User: The target is a WYL domain-containing protein from Spirosoma: MMENSTLQKSLFFTIESAILDQRVIQINVQGAWRTLEPYQLGLSRQGSRKLTLYGYCRDRACVSRTNSRWQFFEIDQISRIELTTYSFLPHVSYSEQADLLHPVFFWVPTSVKACK

The starting binder is a nanobody: QVQLQESGGGLVQAGGSLRLSCAASGSDEEPDYMGWYRQAPGKEREFVAGISLDGGTRYADSVKGRFTISRDNDTVYLQMNSLKPEDTAVYYCAALFFRSSGKNGFAVYWGQGTQVTVSS

Co-folded model of the target and the binder:
């Protein structure tokens, strides 16, 4: 009864919570830990339309090939997730990333509004 | 097989209100996520609002403060207040289910859409 859908459901809601709370997470992908600011959860626009996390990778290795810390992770490739105690504010470059996931289920707002 | 049925669309004058409904049927379980999307003529389908079973809600910036998403089991509602001509679109309901089998882990279903027309 408890199958891969239970793991993906757990990842989905943990990532949702982290996105809504703007909480830094750590994920294990192919045996390697990555530290991320999670920004969007949705379906990839291309390919098999996998559940996909879009985030800002704090690890130094993330810039080695693309000169970009913005990364996509298919959640079926994530074996573990850890919430951290650290929060983040939206990166200024985030507002330049349009139409990346379709549909998007949850996201961090693209702009910082003036305080009330 | 899961079926989604939208209702509540129609013609309304600017400043008016409409309430959309979407019922999911054909499954023994409630959807883990339900959301509203819209597509205006000549544009891509865009996100409007979403709600998860665990209580998370999100709104597109263009509707925040005017639209409210709510949920009752396998039915999702969109209360649309202070409607503008720019809100004219076909509104689609979407539902995400996490499967209990050892298959691909999830499925996403879409409704057929309901037309909302806001006249000035």
């Amino acid at each position: 009864m408890m199958e891969n859908s239970t793991l993906q459901k757990s990842l989905f809601f943990t990532i949702e919570s982290a996105i809504l709370d703007q909480r830094v997470i750590q994920i294990n992908v192919q045996g390697a830990w990555r530290t991320l600011e999670p920004y969007q959860l949705g379906l990839s626009r291309q390919g098999s339309r996998k559940l996909t996390l879009y985030g800002y990778c704090r690890d130094r290795a993330c810039v080695s090939r693309t000169n970009s810390r913005w990364q996509f992770f298919e959640i079926d490739q994530i074996s573990r997730i850890e919430l951290t105690t650290y929060s983040f504010l939206p990166h200024v470059s985030y507002s330049e990333q349009a139409d990346l996931l379709h549909p998007v289920f949850f996201w961090v707002p693209t702009s910082v509004k003036a305080c009330k | 097989q899961v079926q989604l049925q939208e209702s509540g669309g129609g013609l309304v004058q600017a400043g008016g209100s409409l309430r959309l409904s979407c019922a999911a049927s054909g499954s023994d379980e409630e959807p883990d996520y339900m959301g509203w999307y819209r597509q205006a003529p000549g544009k891509e389908r865009e996100f409007v609002a979403g709600i998860s079973l665990d209580g998370g809600t999100r709104y597109a910036d263009s509707v925040k403060g005017r639209f409210t998403i709510s949920r009752d089991n396998d039915t999702v509602y969109l209360q649309m207040n202070s409607l503008k001509p720019e809100d004219t679109a076909v509104y689609y309901c979407a539902a995400l289910f996490f499967r209990s089998s050892g298959k691909n882990g999830f499925a996403v279903y879409w409704g057929q859409g309901t037309q909302v027309t806001v006249s000035s």

Where do they meet?

Advisor: The target presents a helix carrying Gln8, Lys9, Phe12, Phe13, Glu16 and Leu20, a patch around Leu43, Lys50 and Leu51, and a stretch from His102 to Pro109. All three CDRs and part of the nanobody framework make contact. Numbering is sequential along each chain, with no antibody scheme. All structures and binding effects here come from computation, not experiment.

User: Binder Phe98, in CDR3, rests against the target's Gln8, Lys9, Phe12 and Leu51. What is expected with threonine in its place?

Advisor: Binding is likely impaired relative to the parent, the best design so far, which here is the starting nanobody. The variant has no reliable placement. Threonine probably cannot fill the space the ring occupies.

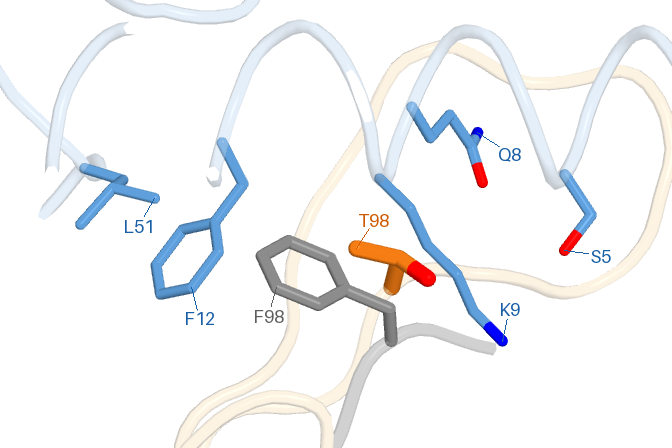
Threonine (orange) in place of binder Phe98 (gray), with target Gln8, Lys9, Phe12 and Leu51 in blue. Dashes in these pictures mark polar contacts in a single prediction; the description keeps to bonds found in a majority of the models.

User: Does serine in place of that same Phe98 enhance binding?

Advisor: No, predicted binding is diminished. Serine keeps only the contact with target Lys9, and the binder shifts. Its Glu29 takes over from Asp32 in a salt bridge to that lysine, but this apparently cannot make up for the lost hydrophobic packing.

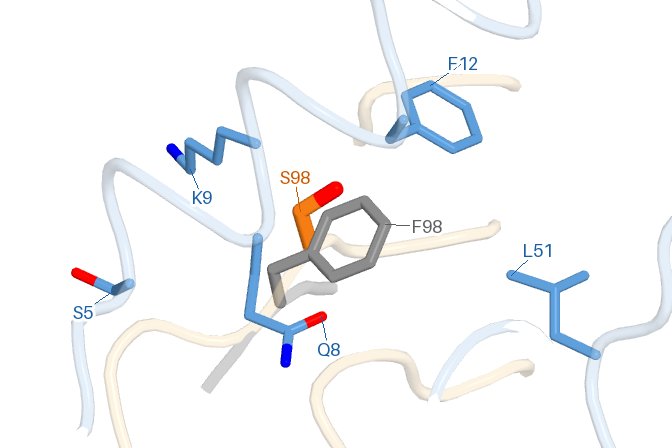
Serine in place of binder Phe98, with target Gln8, Lys9, Phe12 and Leu51.

User: Binder Ser52, in CDR2, touches target Phe13 and hydrogen-bonds to Glu16. Is aspartate there a gain or a loss?

Advisor: Seemingly a loss, as modelled. The Phe13 contact stays but the hydrogen bond goes. Aspartate normally has no hydrogen to donate, and its negative charge probably sits poorly near the target's glutamate.

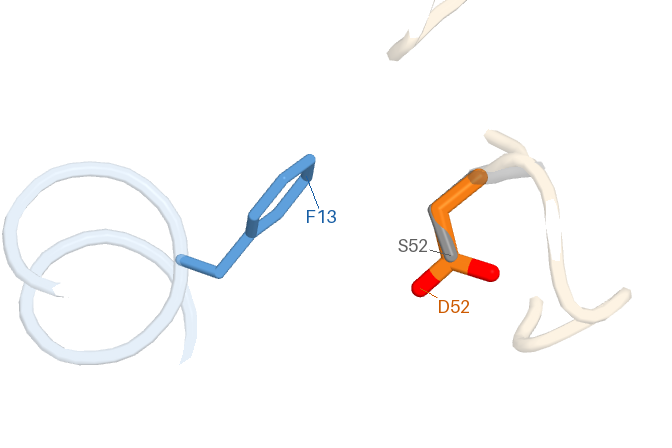
Aspartate in place of binder Ser52 beside target Phe13, with the old binder laid onto the new pose.

User: Does phenylalanine in place of Ser52 improve binding, or is it a liability?

Advisor: It is a predicted liability. The ring meets target Phe13 but cannot hydrogen-bond to Glu16. Both substitutions give up that bond, which suggests the small hydroxyl is worth more here than added bulk.

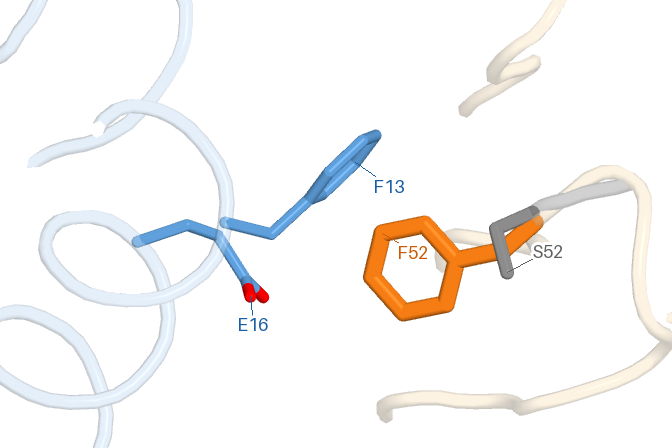
Phenylalanine in place of binder Ser52 near target Phe13 and Glu16, with the old binder laid onto the new pose.

User: The binder's own Phe106, in CDR3, lies against target Leu43, Lys50 and Leu51. Would a variant with threonine there outcompete the parent?

Advisor: No, it is predicted to lose by a wide margin, and no dependable complex emerges. A small polar side chain presumably leaves the two leucines uncovered.

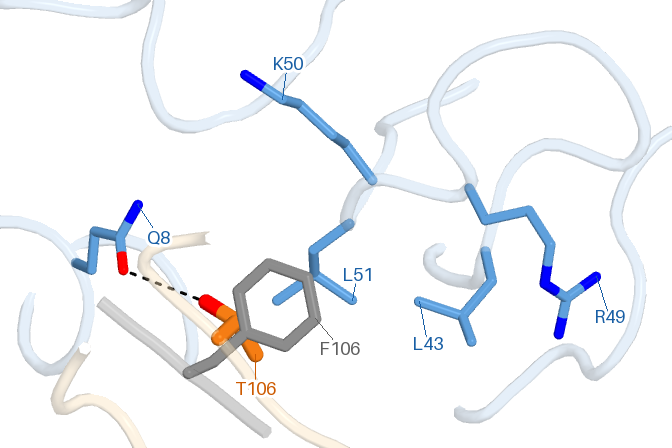
Threonine in place of binder Phe106, with target Leu43, Lys50 and Leu51.

User: Binder Tyr33, in CDR1, contacts the target's Phe12, Phe105 and Phe106. How does glycine in its place compare in affinity?

Advisor: Its expected affinity falls short of the parent's, and its position on the target is uncertain. Removing the side chain likely leaves a gap among three aromatic rings.

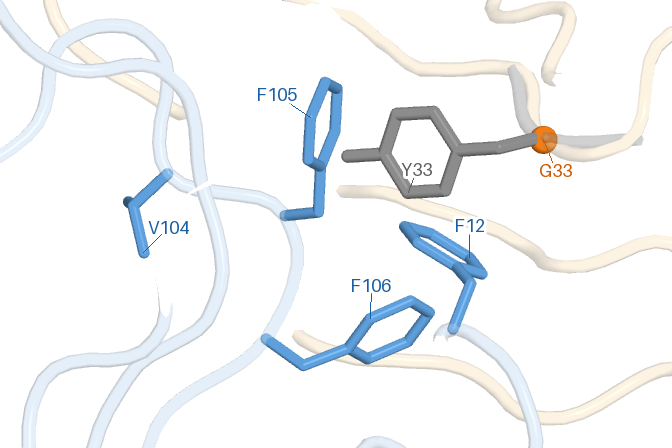
Glycine in place of binder Tyr33, laid onto the parent's pose, with target Phe12, Phe105 and Phe106.

User: What is the outlook for arginine in place of Tyr33, facing those same rings?

Advisor: Predicted binding is heavily impaired, with no trustworthy pose. Arginine can stack on aromatic rings, but burying its charge in this greasy cluster is probably too costly.

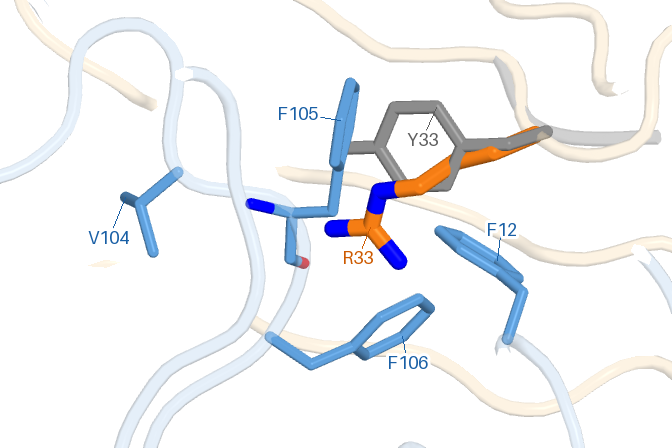
Arginine in place of binder Tyr33, laid onto the parent's pose, with target Phe12, Phe105 and Phe106.

User: Binder Leu96, in CDR3, leans on target Phe12. Is binding enhanced by threonine there?

Advisor: No, it is expected to be greatly diminished, and the binder finds no settled position. Threonine is shorter and more polar, so it may fail to complete the hydrophobic packing around target Phe12.

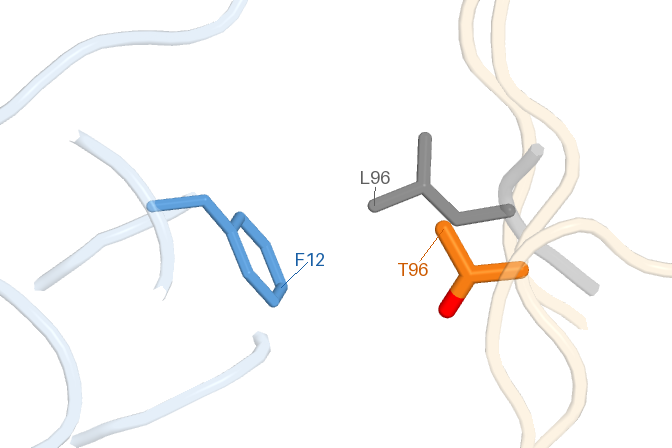
Threonine in place of binder Leu96, with target Phe12.

User: Binder Arg99, also in CDR3, only grazes target Ser5. Is glycine in its place a gain or a loss?

Advisor: A predicted gain, so this variant becomes the parent. Glycine also just brushes Ser5, and the contacts do not explain the result. It might let the loop bend more comfortably, but that is conjecture.

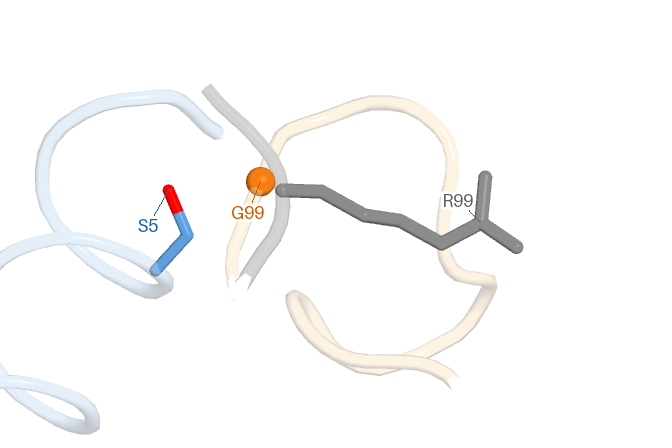
Glycine in place of binder Arg99, with target Ser5.

User: Take histidine in place of Leu96, which touches target Phe12, with tyrosine in place of binder Phe106, which touches target Leu43, Lys50 and Leu51. Improvement or liability?

Advisor: A liability, by prediction. His96 reaches target Phe12 and Phe105, but Tyr106 keeps only Leu51. The binder shifts: Tyr33 gains a hydrogen bond to target Glu16, while Tyr37 loses its bond to the backbone of target Val104 and Phe98 leaves target Leu51. Added polarity may disturb the packing, though neither substitution can be blamed alone.

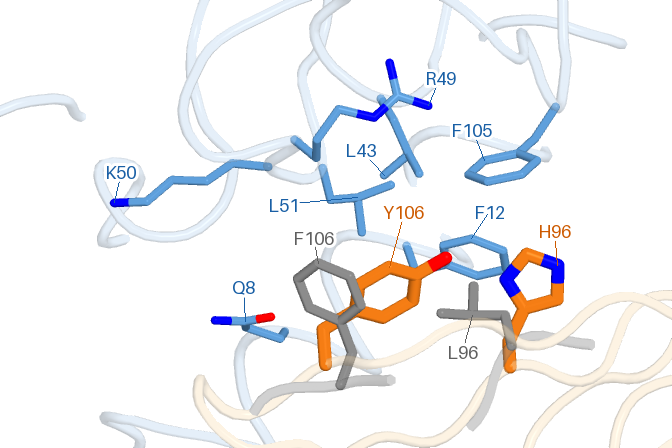
Histidine and tyrosine in place of binder Leu96 and Phe106, with target Phe12, Leu43, Lys50, Leu51 and Phe105.

User: Would tyrosine in place of Phe98, the ring against target Gln8, Lys9, Phe12 and Leu51, outcompete the parent?

Advisor: No, it is expected to lose badly, and its docking is unresolved. Tyrosine adds only a hydroxyl, so the pocket may lack room or a partner for it. Together with the threonine and serine variants, this suggests a close fit to phenylalanine.

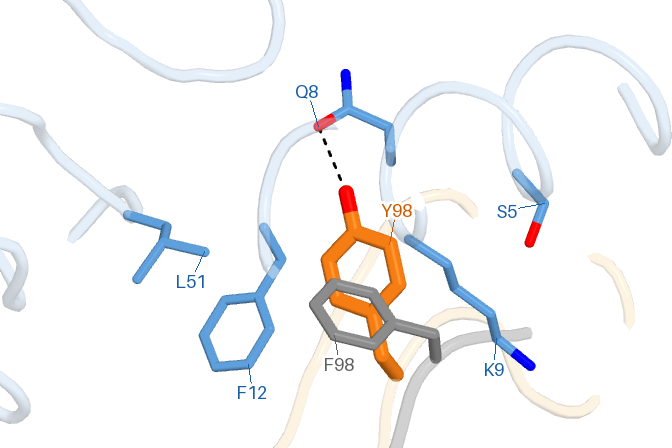
Tyrosine in place of binder Phe98, with target Gln8, Lys9, Phe12 and Leu51.

User: How does glutamine in place of binder Phe106, over target Leu43, Lys50 and Leu51, compare with the parent?

Advisor: It falls far short in modelled affinity, with no convincing bound arrangement. Glutamine reaches further than threonine, but its polar amide is probably a poor partner for leucines.

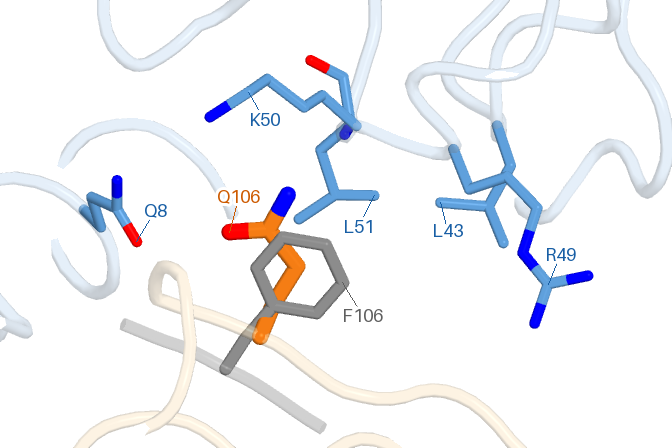
Glutamine in place of binder Phe106, with target Leu43, Lys50 and Leu51.

User: In the current parent, Ser52 bonds to target Glu16 and touches target Phe106, while binder Phe106 still covers the leucine patch. What is expected with glycine in place of Ser52 and leucine in place of binder Phe106?

Advisor: Binding is likely much impaired, and the complex cannot be placed reliably. Glycine removes the hydroxyl, and leucine, though hydrophobic, lacks the ring's broad face. Either or both could be responsible.

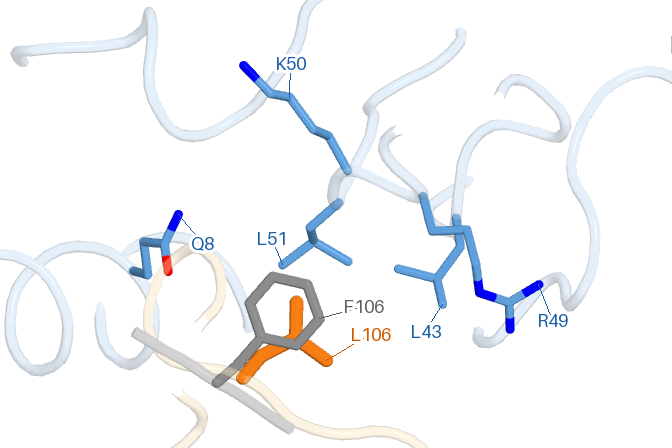
Leucine in place of binder Phe106, with target Leu43, Lys50 and Leu51.

User: Binder Arg58, in CDR2, lies on target Phe106 and Trp107 and hydrogen-bonds to the Trp107 backbone. Does methionine there enhance binding?

Advisor: Yes, predicted binding is enhanced, and the substitution joins Gly99 in the parent. Methionine gives up the hydrogen bond but contacts target Leu20 and Pro109 as well as both rings. Binder Asp61 also gains a hydrogen bond to target Ser111. A flexible, uncharged chain seems to suit this hydrophobic surface better.

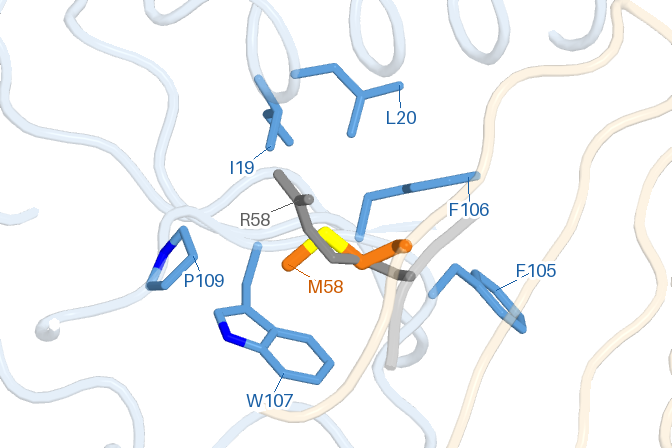
Methionine in place of binder Arg58, with target Leu20, Phe106, Trp107 and Pro109.

User: Consider proline in place of Ser52, which contacts target Phe13 and Glu16, with glutamate in place of binder Phe106 on the leucine patch. Gain or loss?

Advisor: A large predicted loss, with no credible pose. Proline cannot donate the bond to Glu16 and may strain CDR2, while glutamate brings a charge to the leucines. Their effects cannot be separated.

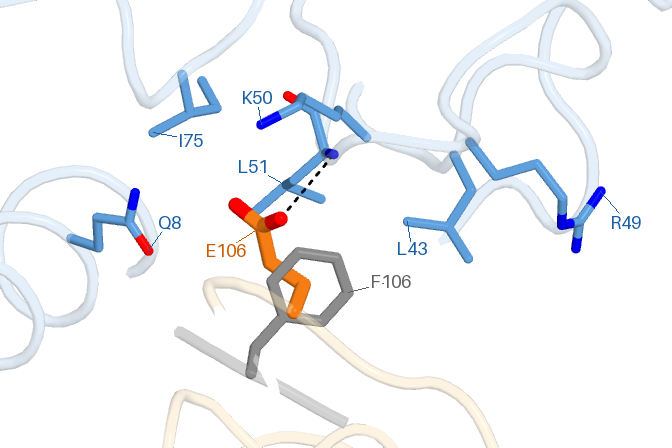
Glutamate in place of binder Phe106, with target Leu43, Lys50 and Leu51.

User: Tyr33 sits among target Phe12, Phe105 and Phe106, and Asp54, in CDR2, touches target Phe13. Do tryptophan in place of Tyr33 and threonine in place of Asp54 together help or hinder?

Advisor: They improve computed binding, and both are kept. Trp33 meets the same three rings, while Thr54 holds Phe13 and adds a hydrogen bond to Glu16. The backbone of binder Gly56 also bonds to Glu16, Tyr37 gains target His102, and Leu96 gains target Phe105. A few contacts lapse, including Met58 with target Pro109 and Asp61 with target Ser111. A broader ring and one less negative charge near Glu16 could both help, but neither change appears alone.

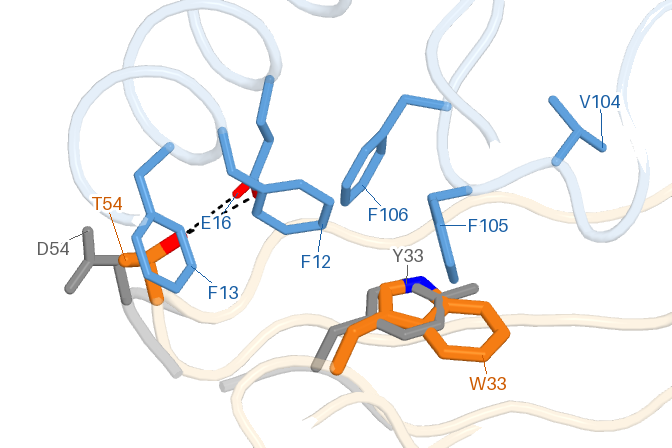
Tryptophan and threonine in place of binder Tyr33 and Asp54, with target Phe12, Phe13, Glu16, Phe105 and Phe106.

User: Which design is best overall?

Advisor: The one carrying Trp33, Thr54, Met58 and Gly99. It is predicted to bind far better than the start, and its interface is modelled with confidence: QVQLQESGGGLVQAGGSLRLSCAASGSDEEPDWMGWYRQAPGKEREFVAGISLTGGTMYADSVKGRFTISRDNDTVYLQMNSLKPEDTAVYYCAALFFGSSGKNGFAVYWGQGTQVTVSS

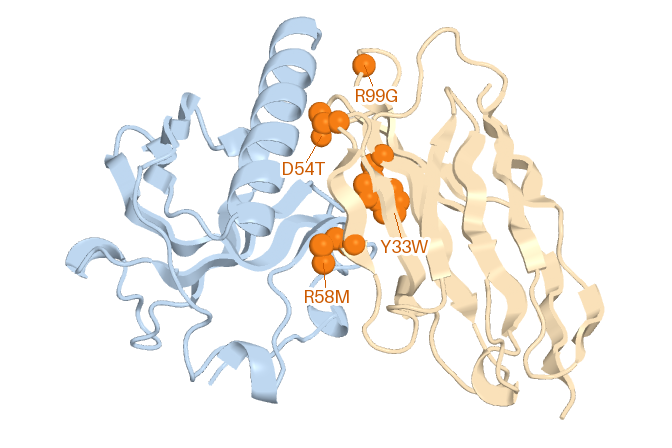
The final complex, with the target pale blue, the binder pale orange and side chains that differ from the start as orange spheres.

User: What does this target want from a binder?

Advisor: The predictions favor a hydrophobic, largely aromatic core. That means phenylalanine at binder positions 98 and 106 against target Leu51 and its neighbors, leucine at 96 on target Phe12, and a large aromatic at 33 among the target's phenylalanines. Methionine is favored over arginine at 58, beside target Trp107, and glycine at 99 for unclear reasons.

Target Glu16 appears to want small hydrogen-bond donors, supplied by binder Ser52 and Thr54. Around these, binder Asp32 pairs with target Lys9, and framework Tyr37, Phe47 and Trp110 cover the stretch from target His102 to Trp107, though none of those four is varied.

The predictions argue against shrinking the core side chains, making them polar or charged, adding even a hydroxyl to Phe98, or giving up the hydrogen bond from Ser52.